# Fitting a helical minibinder to an oxygenase ferredoxin

The surface this binder covers is built largely from loops and short strands, with histidines and hydrophobic side chains among charged ones. It belongs to the ferredoxin subunit of a non-heme iron oxygenase from an Acidobacteriota bacterium.

Target sequence: MPFVPALPLSALPEGERVGIRLGGHEIVLFRVDGRIHAFEDRCPHLGARLSEVGHVRAGTVICVLHCAKFDLETGRVLAIPAEEDLVRFATRVVGGTIEVELGD

Starting binder, an 87-residue minibinder with four helices: SAADEFVREMIRLQKEEFGDLDEPALARPVRALLRLLRRVGRGALRAHLRRSLRLIRRSPELSPEEKRFQIRLRREMFRAHERYGFP

This is the structural model for those sequences.
Amino acid sequence: MPFVPALPLSALPEGERVGIRLGGHEIVLFRVDGRIHAFEDRCPHLGARLSEVGHVRAGTVICVLHCAKFDLETGRVLAIPAEEDLVRFATRVVGGTIEVELGD
Amino acid sequence: SAADEFVREMIRLQKEEFGDLDEPALARPVRALLRLLRRVGRGALRAHLRRSLRLIRRSPELSPEEKRFQIRLRREMFRAHERYGFP
């Protein structure tokens, strides 16, 4: 359960997102109001990637394919038609590097 | 072009639902959606959208306004295959 280095903080501008492959996971990182939020980079529909079809508004992650809404802080589904919560990963910034806590 | 028209319509729908949004912030994810729609099979897309509409109509959690928006959004995606010649 250790934190793993993902990418430099400078590589993810405020308000932007990036998809990365880390430790066998595909992960999307969002930088919102100076904080980093990490989720599995997968909308559960049609194989879409949140790094591509997602955006953030007012504390929610929105997939434009279905306008499915998820809580930015928890990944919890906020509105149908989404059926499953997003898988969320804890993050931290150490020495200017974004780190992600992977599950096993 | 047909692609540009789709992008404008999807951005318009998102703005109607979410208010003043930064259009550049929406353009990239909407164009990614267009690329996805061009790649998926017509049958798979229709089945997925039909299932999604069923969930929307039955939801006790969505307001009537939210339901209308979700239905309009999916109708535009259905129309993309008819209007713009996607496979």

Computation, rather than measurement, supplies every structure here and decides whether a change strengthens, weakens or maintains binding. Each mutant is compared with the parent, the best design up to that point.

## Around the target's His66 and Pro81

What does R74Q do in the binder's fourth helix? It comes out far ahead in the prediction and becomes the parent. Arginine rests against the target's His66, whereas glutamine hydrogen bonds to that residue's backbone, suggesting that the shorter, neutral amide suits this loop. Other contacts rearrange too, and the binder's Arg51 gains a salt bridge to the target's Glu83.

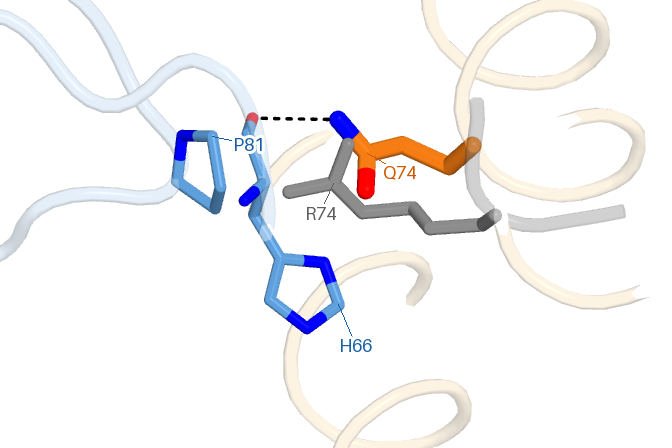
R74Q near the target's His66 and Pro81, with the old side chain in gray, the new one in orange and target residues in blue. Throughout, dashed lines are the polar contacts of just the one model drawn; a bond that most other predictions lack is treated as absent in the text.

How does S52V fare in the third helix? It is predicted to be helpful and is kept. Both serine and valine touch the target's Pro81, but valine's methyl groups probably make a better partner for the nonpolar ring.

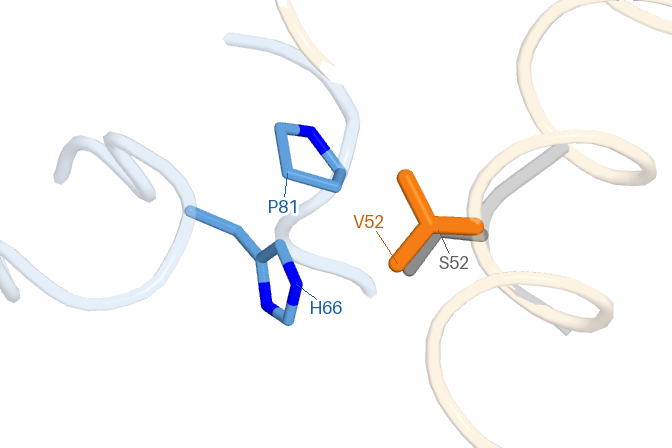
S52V with the target's His66 and Pro81.

## The first and fourth helices

What follows from E17Q in the first helix? The mutant comes out behind in the prediction and is dropped. Glutamate forms a salt bridge with the target's Lys69, while glutamine lies against the target's Cys67 instead. The binder's Phe18 also loses touch with that lysine. A neutral contact seems a poor trade for the charge pair.

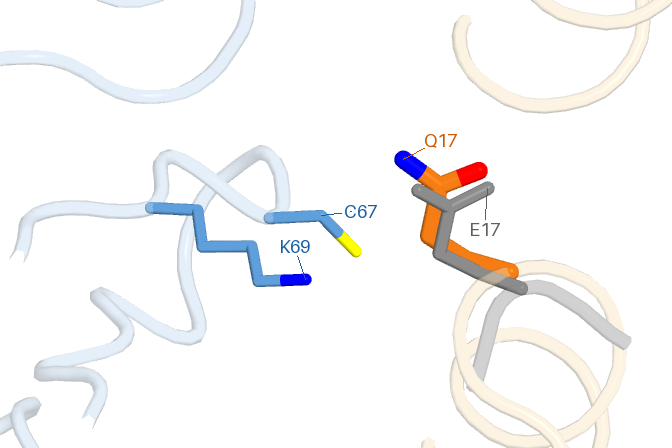
E17Q with the target's Cys67 and Lys69.

Does F69Y matter in the fourth helix? It is predicted to be very harmful, so the parent stays. Neither ring has a steady contact with the target. The binder's Val40 parts from the target's Leu46, but the contacts do not explain so large a loss.

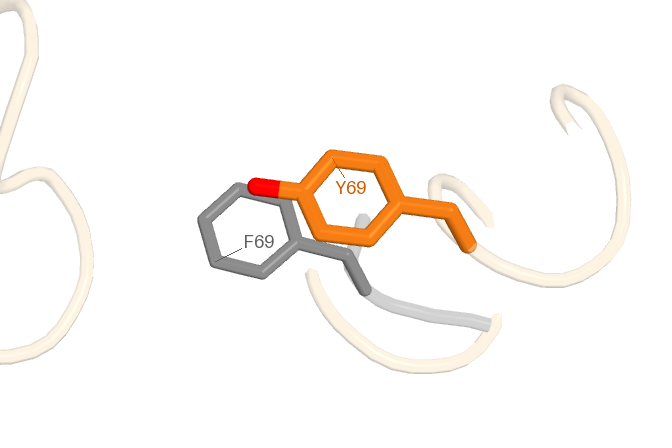
F69Y, with no target residue close enough to be drawn.

And M10L, in the first helix? It falls far behind in the prediction and is discarded. Methionine only grazes the target's Val64, and leucine makes no lasting contact. Hydrogen bonds also vanish between the binder's Gln14 and the target's Val64 backbone, and between the binder's Asp20 backbone and the target's Arg57. Branched leucine may disturb how this helix sits.

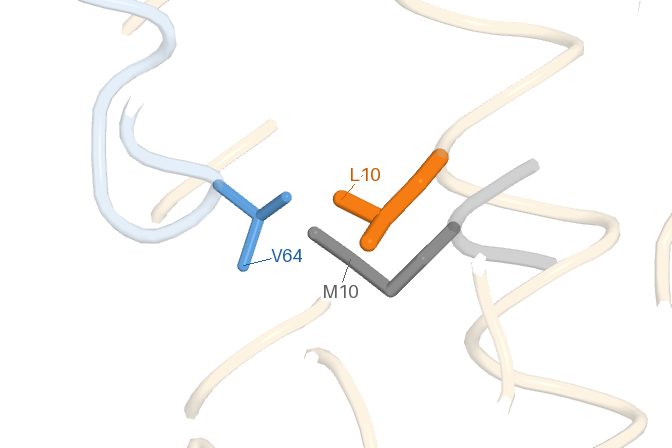
M10L beside the target's Val64.

## The second helix and its neighbors

What happens when R39W joins Q74R? The pair is predicted to be very harmful and is rejected. In the parent, the binder's Arg39 forms a salt bridge with the target's Glu52, and its Gln74 bonds to the target's His66 backbone. The mutant has no reliable predicted pose. Restoring arginine reverses an earlier gain, but tryptophan's share of the damage is unknown.

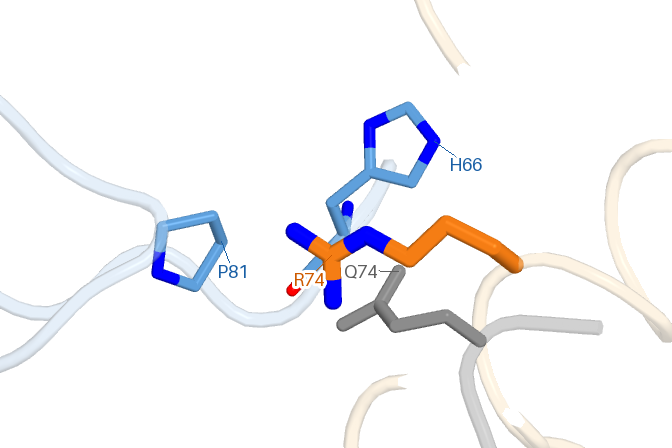
Q74R near the target's His66 and Pro81, with the mutant laid onto the parent's pose.

How do L33V and L37F work together in the second helix? They come out far behind in the prediction and are dropped. The binder's Leu33 spans the target's Val53, Val64 and Leu65, while valine reaches only Leu65. Position 37 trades a faint touch on that leucine for contact with the target's Leu46. The pose shifts, and the binder's Arg28 loses its salt bridge to the target's Glu16. Shrinking one side chain while enlarging its neighbor may reseat the helix.

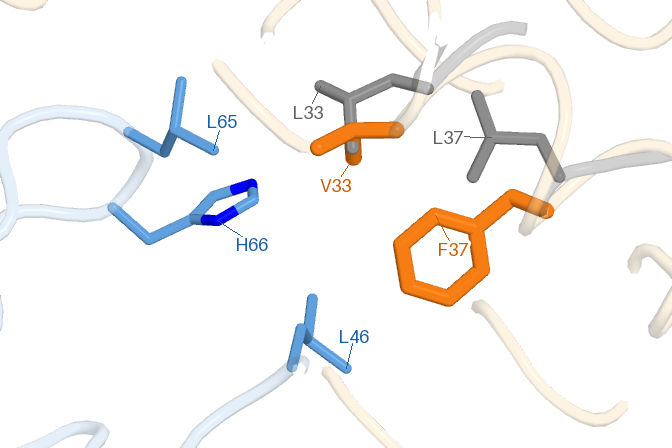
L33V and L37F with the target's Leu46, Leu65 and His66, with the old binder laid onto the new pose.

What about A32K with L45M, in the third helix? This mutant is predicted to be harmful and is set aside. Lysine, like alanine, lies against the target's Glu52, without forming a salt bridge. Methionine meets the target's Leu46 and Leu65, where leucine only brushed Leu46, while the binder's His81 loses the target's Leu65. The contacts do not single out a cause.

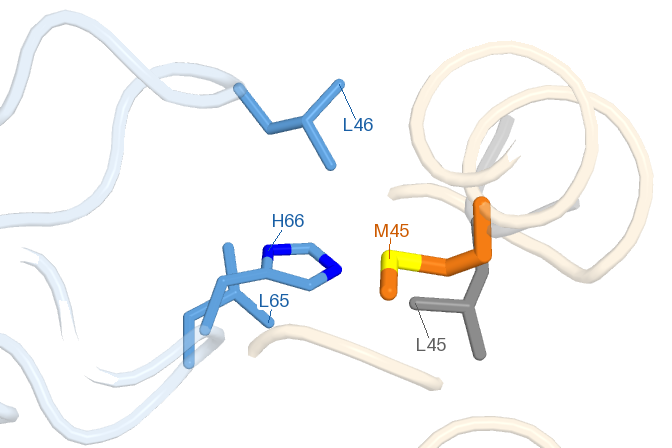
L45M with the target's Leu46, Leu65 and His66.

## Along the target's loop from Val64 to His66

Where do Q14F, in the first helix, and E61R, in a loop, lead? They come out ahead in the prediction, and both are carried forward. Glutamine bonds to the target's Val64 backbone and touches its Cys67; phenylalanine gives up the bond and covers both residues. Position 61 has no steady target contact before or after. Hydrophobic burial is a plausible reason, though the change in charge could also contribute.

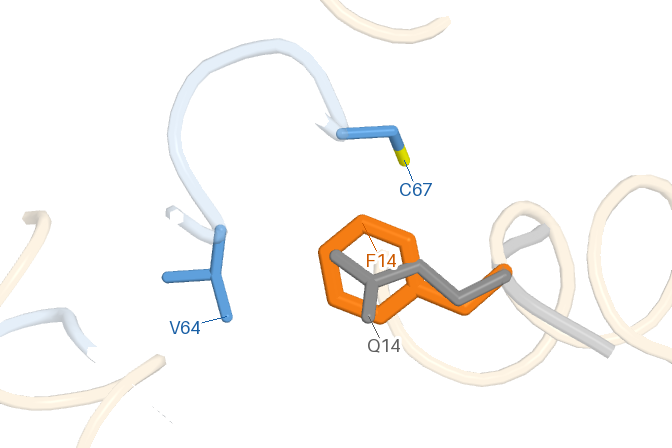
Q14F with the target's Val64 and Cys67.

What is the effect of Q74A? It is predicted to be very harmful, and glutamine stays. Alanine can neither reach the target's His66 nor hydrogen bond to its backbone through a side chain. The binder's Gln70 picks up a bond to that backbone, apparently without making up the loss. Along with the arginine result, this suggests that glutamine's length and amide both fit here.

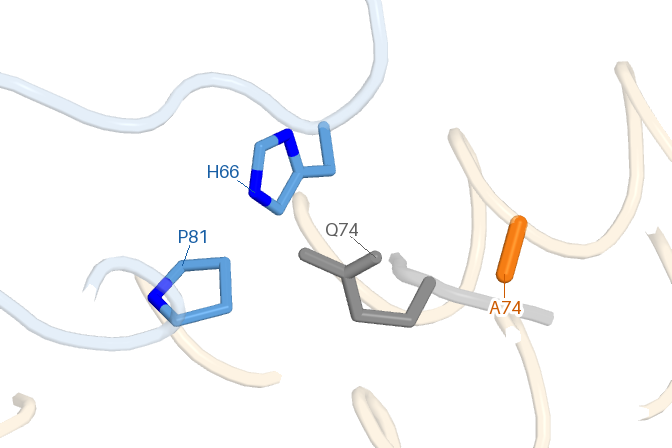
Q74A near the target's His66 and Pro81.

How does the interface respond to L33E? The mutant lands far behind in the prediction and is discarded. Glutamate touches the target's Val64 and Leu65 just as leucine does. The partners are the same, but a carboxylate among them probably sheds water without finding anything to offset its charge.

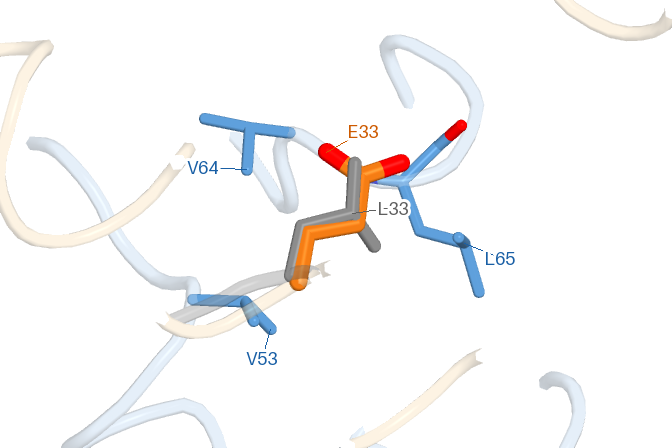
L33E with the target's Val53, Val64 and Leu65.

What comes of H48S, in the third helix, together with F69Y? The pair is predicted to be helpful and becomes the parent. Histidine leans on the target's His45, Leu46 and His66; serine retains Leu46 and hydrogen bonds to His66. The target's His66 also gains contact with the binder's Val52 and a further hydrogen bond from its Gln74, perhaps because serine leaves more room. Tyrosine still has no steady target contact. Since F69Y alone fared badly in an earlier parent, serine is the likelier source of the gain, although it is never tested alone.

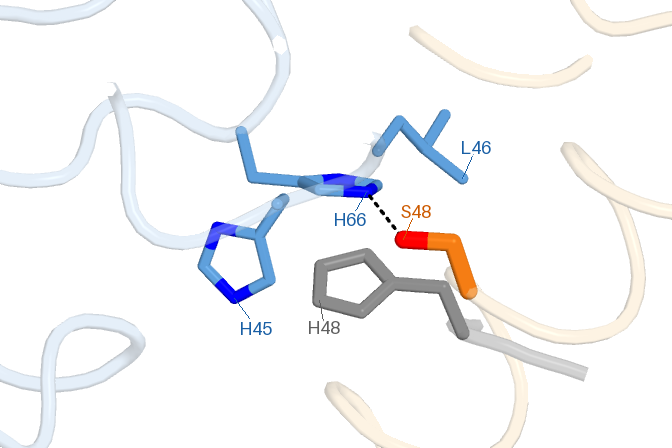
H48S with the target's His45, Leu46 and His66.

## The binder's loops and flanking positions

What do L21Y and L62P do in the binder's loops? Together they come out far behind in the prediction and are rejected. In the parent, the binder's Leu21 skims the target's Arg57, and its Leu62 rests on the target's Ile80. No trustworthy pose emerges for the mutant. Proline could distort its loop, or tyrosine could crowd its surroundings.

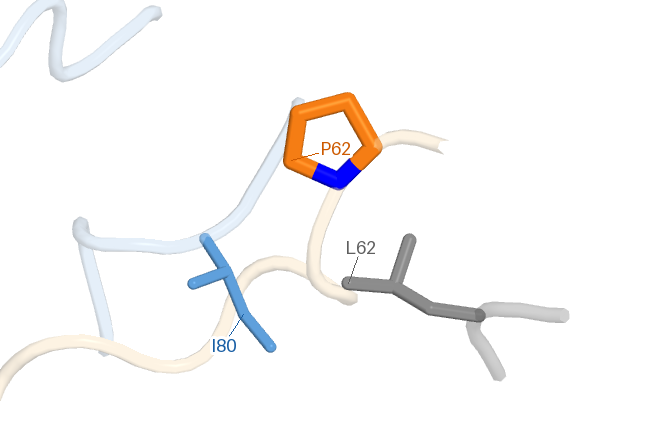
L62P near the target's Ile80, with the mutant laid onto the parent's pose.

Does A32G make a difference? It is predicted to be harmless but brings no gain, so alanine stays. Glycine only grazes the target's Glu52 and Val53, where alanine sits against Glu52. A new salt bridge from the binder's Arg35 to that glutamate may compensate.

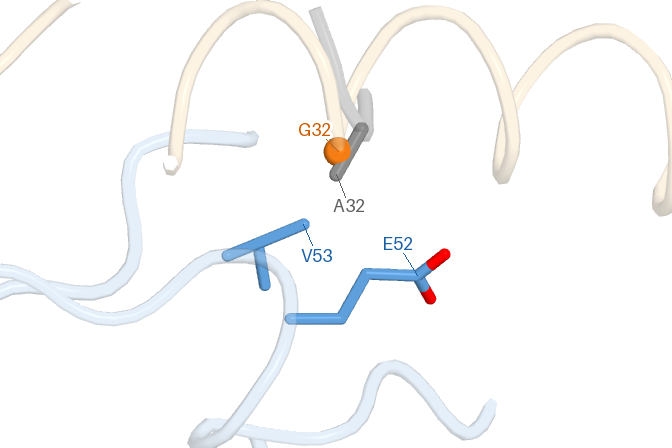
A32G with the target's Glu52 and Val53.

And L45I? It comes out about level in the prediction and is not adopted. Leucine lightly touches the target's Leu46 and Leu65. Isoleucine settles against Leu46 while the binder's Val40 loses that contact, so the effects may cancel.

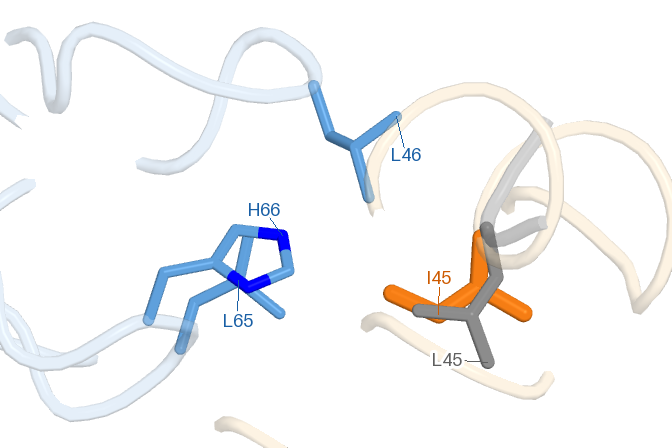
L45I with the target's Leu46, Leu65 and His66.

How does H81N fare in the fourth helix? It too is predicted to be harmless, leaving the parent unchanged. Histidine lies against the target's Leu65 and asparagine hardly reaches it, which suggests that this contact contributes little.

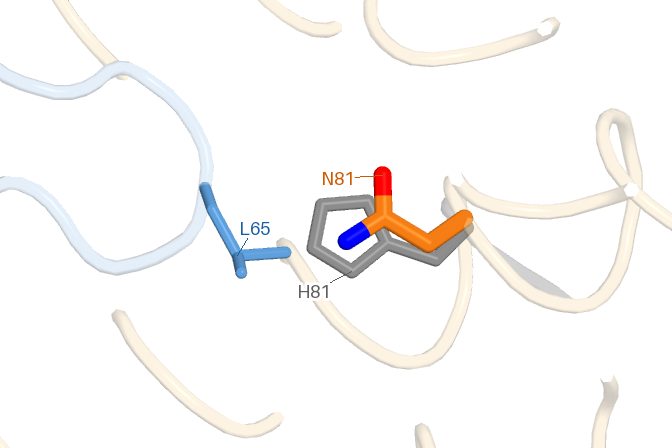
H81N beside the target's Leu65.

## Facing the target's His66 and Cys67

What results from L49D with M77E, in the third and fourth helices? The mutant comes out far behind in the prediction and is dropped. The binder's Leu49 brushes the target's His66, and its Met77 lies across His66 and Cys67. With both replaced, the binder cannot be placed reliably. Acids in these hydrophobic positions could upset the interface, the binder's own fold, or both.

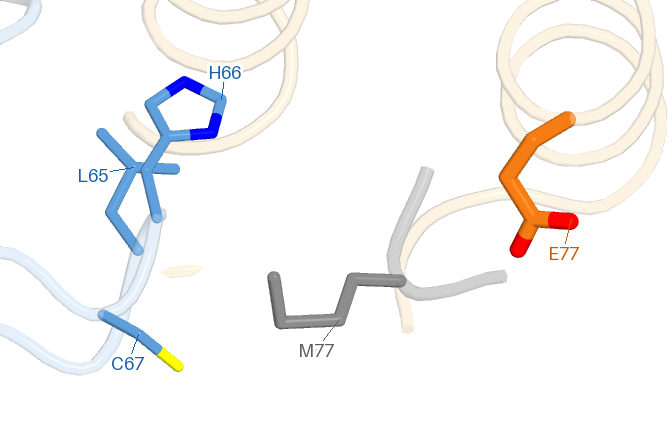
M77E near the target's Leu65, His66 and Cys67, with the mutant laid onto the parent's pose.

What does F14M do? The prediction puts it roughly even with the parent, which keeps phenylalanine. Methionine holds on to the target's Val64 but loses its Cys67, and the binder's Val30 also comes to touch Val64. An aromatic ring therefore seems dispensable here.

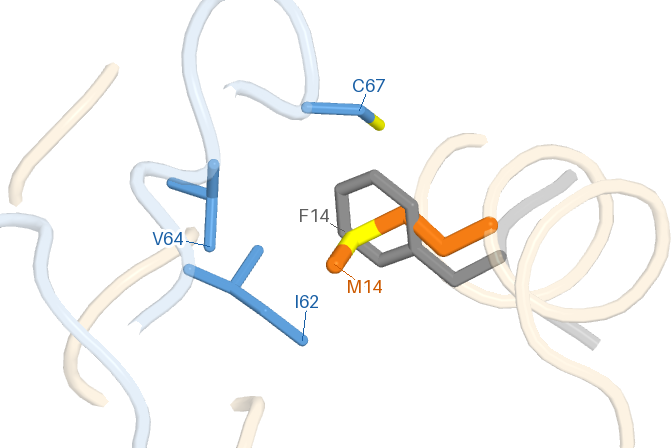
F14M with the target's Ile62, Val64 and Cys67.

What about L37M combined with V52T? The pair is predicted to be harmful and is not kept. Methionine loses leucine's faint contact with the target's Leu65. The binder's Val52 reaches the target's His45, His66 and Pro81, whereas threonine retains only Pro81. A hydroxyl may suit this spot poorly, as the serine result also suggests, but L37M could share the blame.

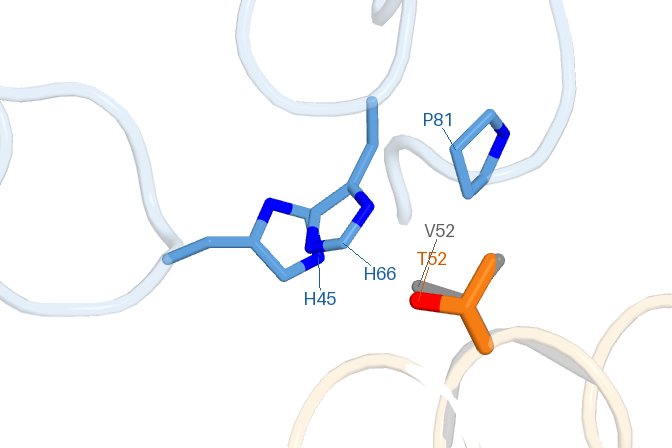
V52T with the target's His45, His66 and Pro81.

## What this target wants

The best design carries Q14F, H48S, S52V, E61R, F69Y and R74Q. It comes out far ahead of the start in the prediction, with a confidently modelled interface.

Final sequence: SAADEFVREMIRLFKEEFGDLDEPALARPVRALLRLLRRVGRGALRASLRRVLRLIRRSPRLSPEEKRYQIRLQREMFRAHERYGFP

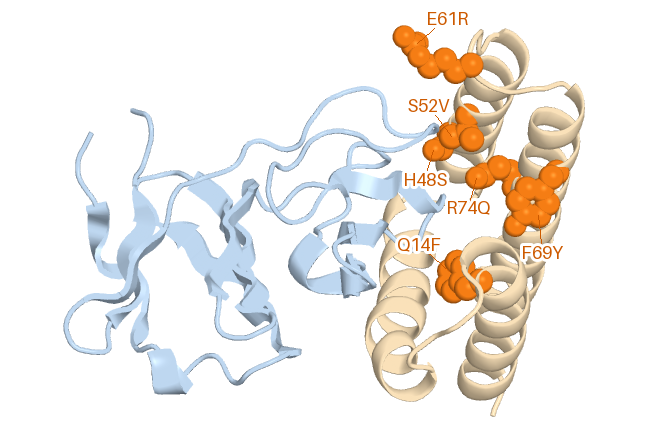
The whole final complex, with the target in pale blue, the binder in pale orange and side chains that differ from the start as orange spheres.

The predictions favor a binder that surrounds the target's His66 with glutamine at position 74 to bond to its backbone, valine at 52 to bridge across to the target's Pro81, and probably a small hydrogen-bonding residue at 48. On the target's Val64 and Leu65 they favor leucine at binder position 33, with phenylalanine or methionine at 14 also covering Val64. Glutamate at 17 is preferred opposite the target's Lys69, and methionine at 10 matters despite its slight contact. Binder positions 32, 45 and 81 tolerate modest changes.

The predictions argue against an acid at binder position 33, acids at 49 and 77 together, and arginine or alanine at 74. They also warn against dismissing residues that miss the target, since tyrosine at binder position 69 is costly alone yet acceptable in a later design with serine at 48.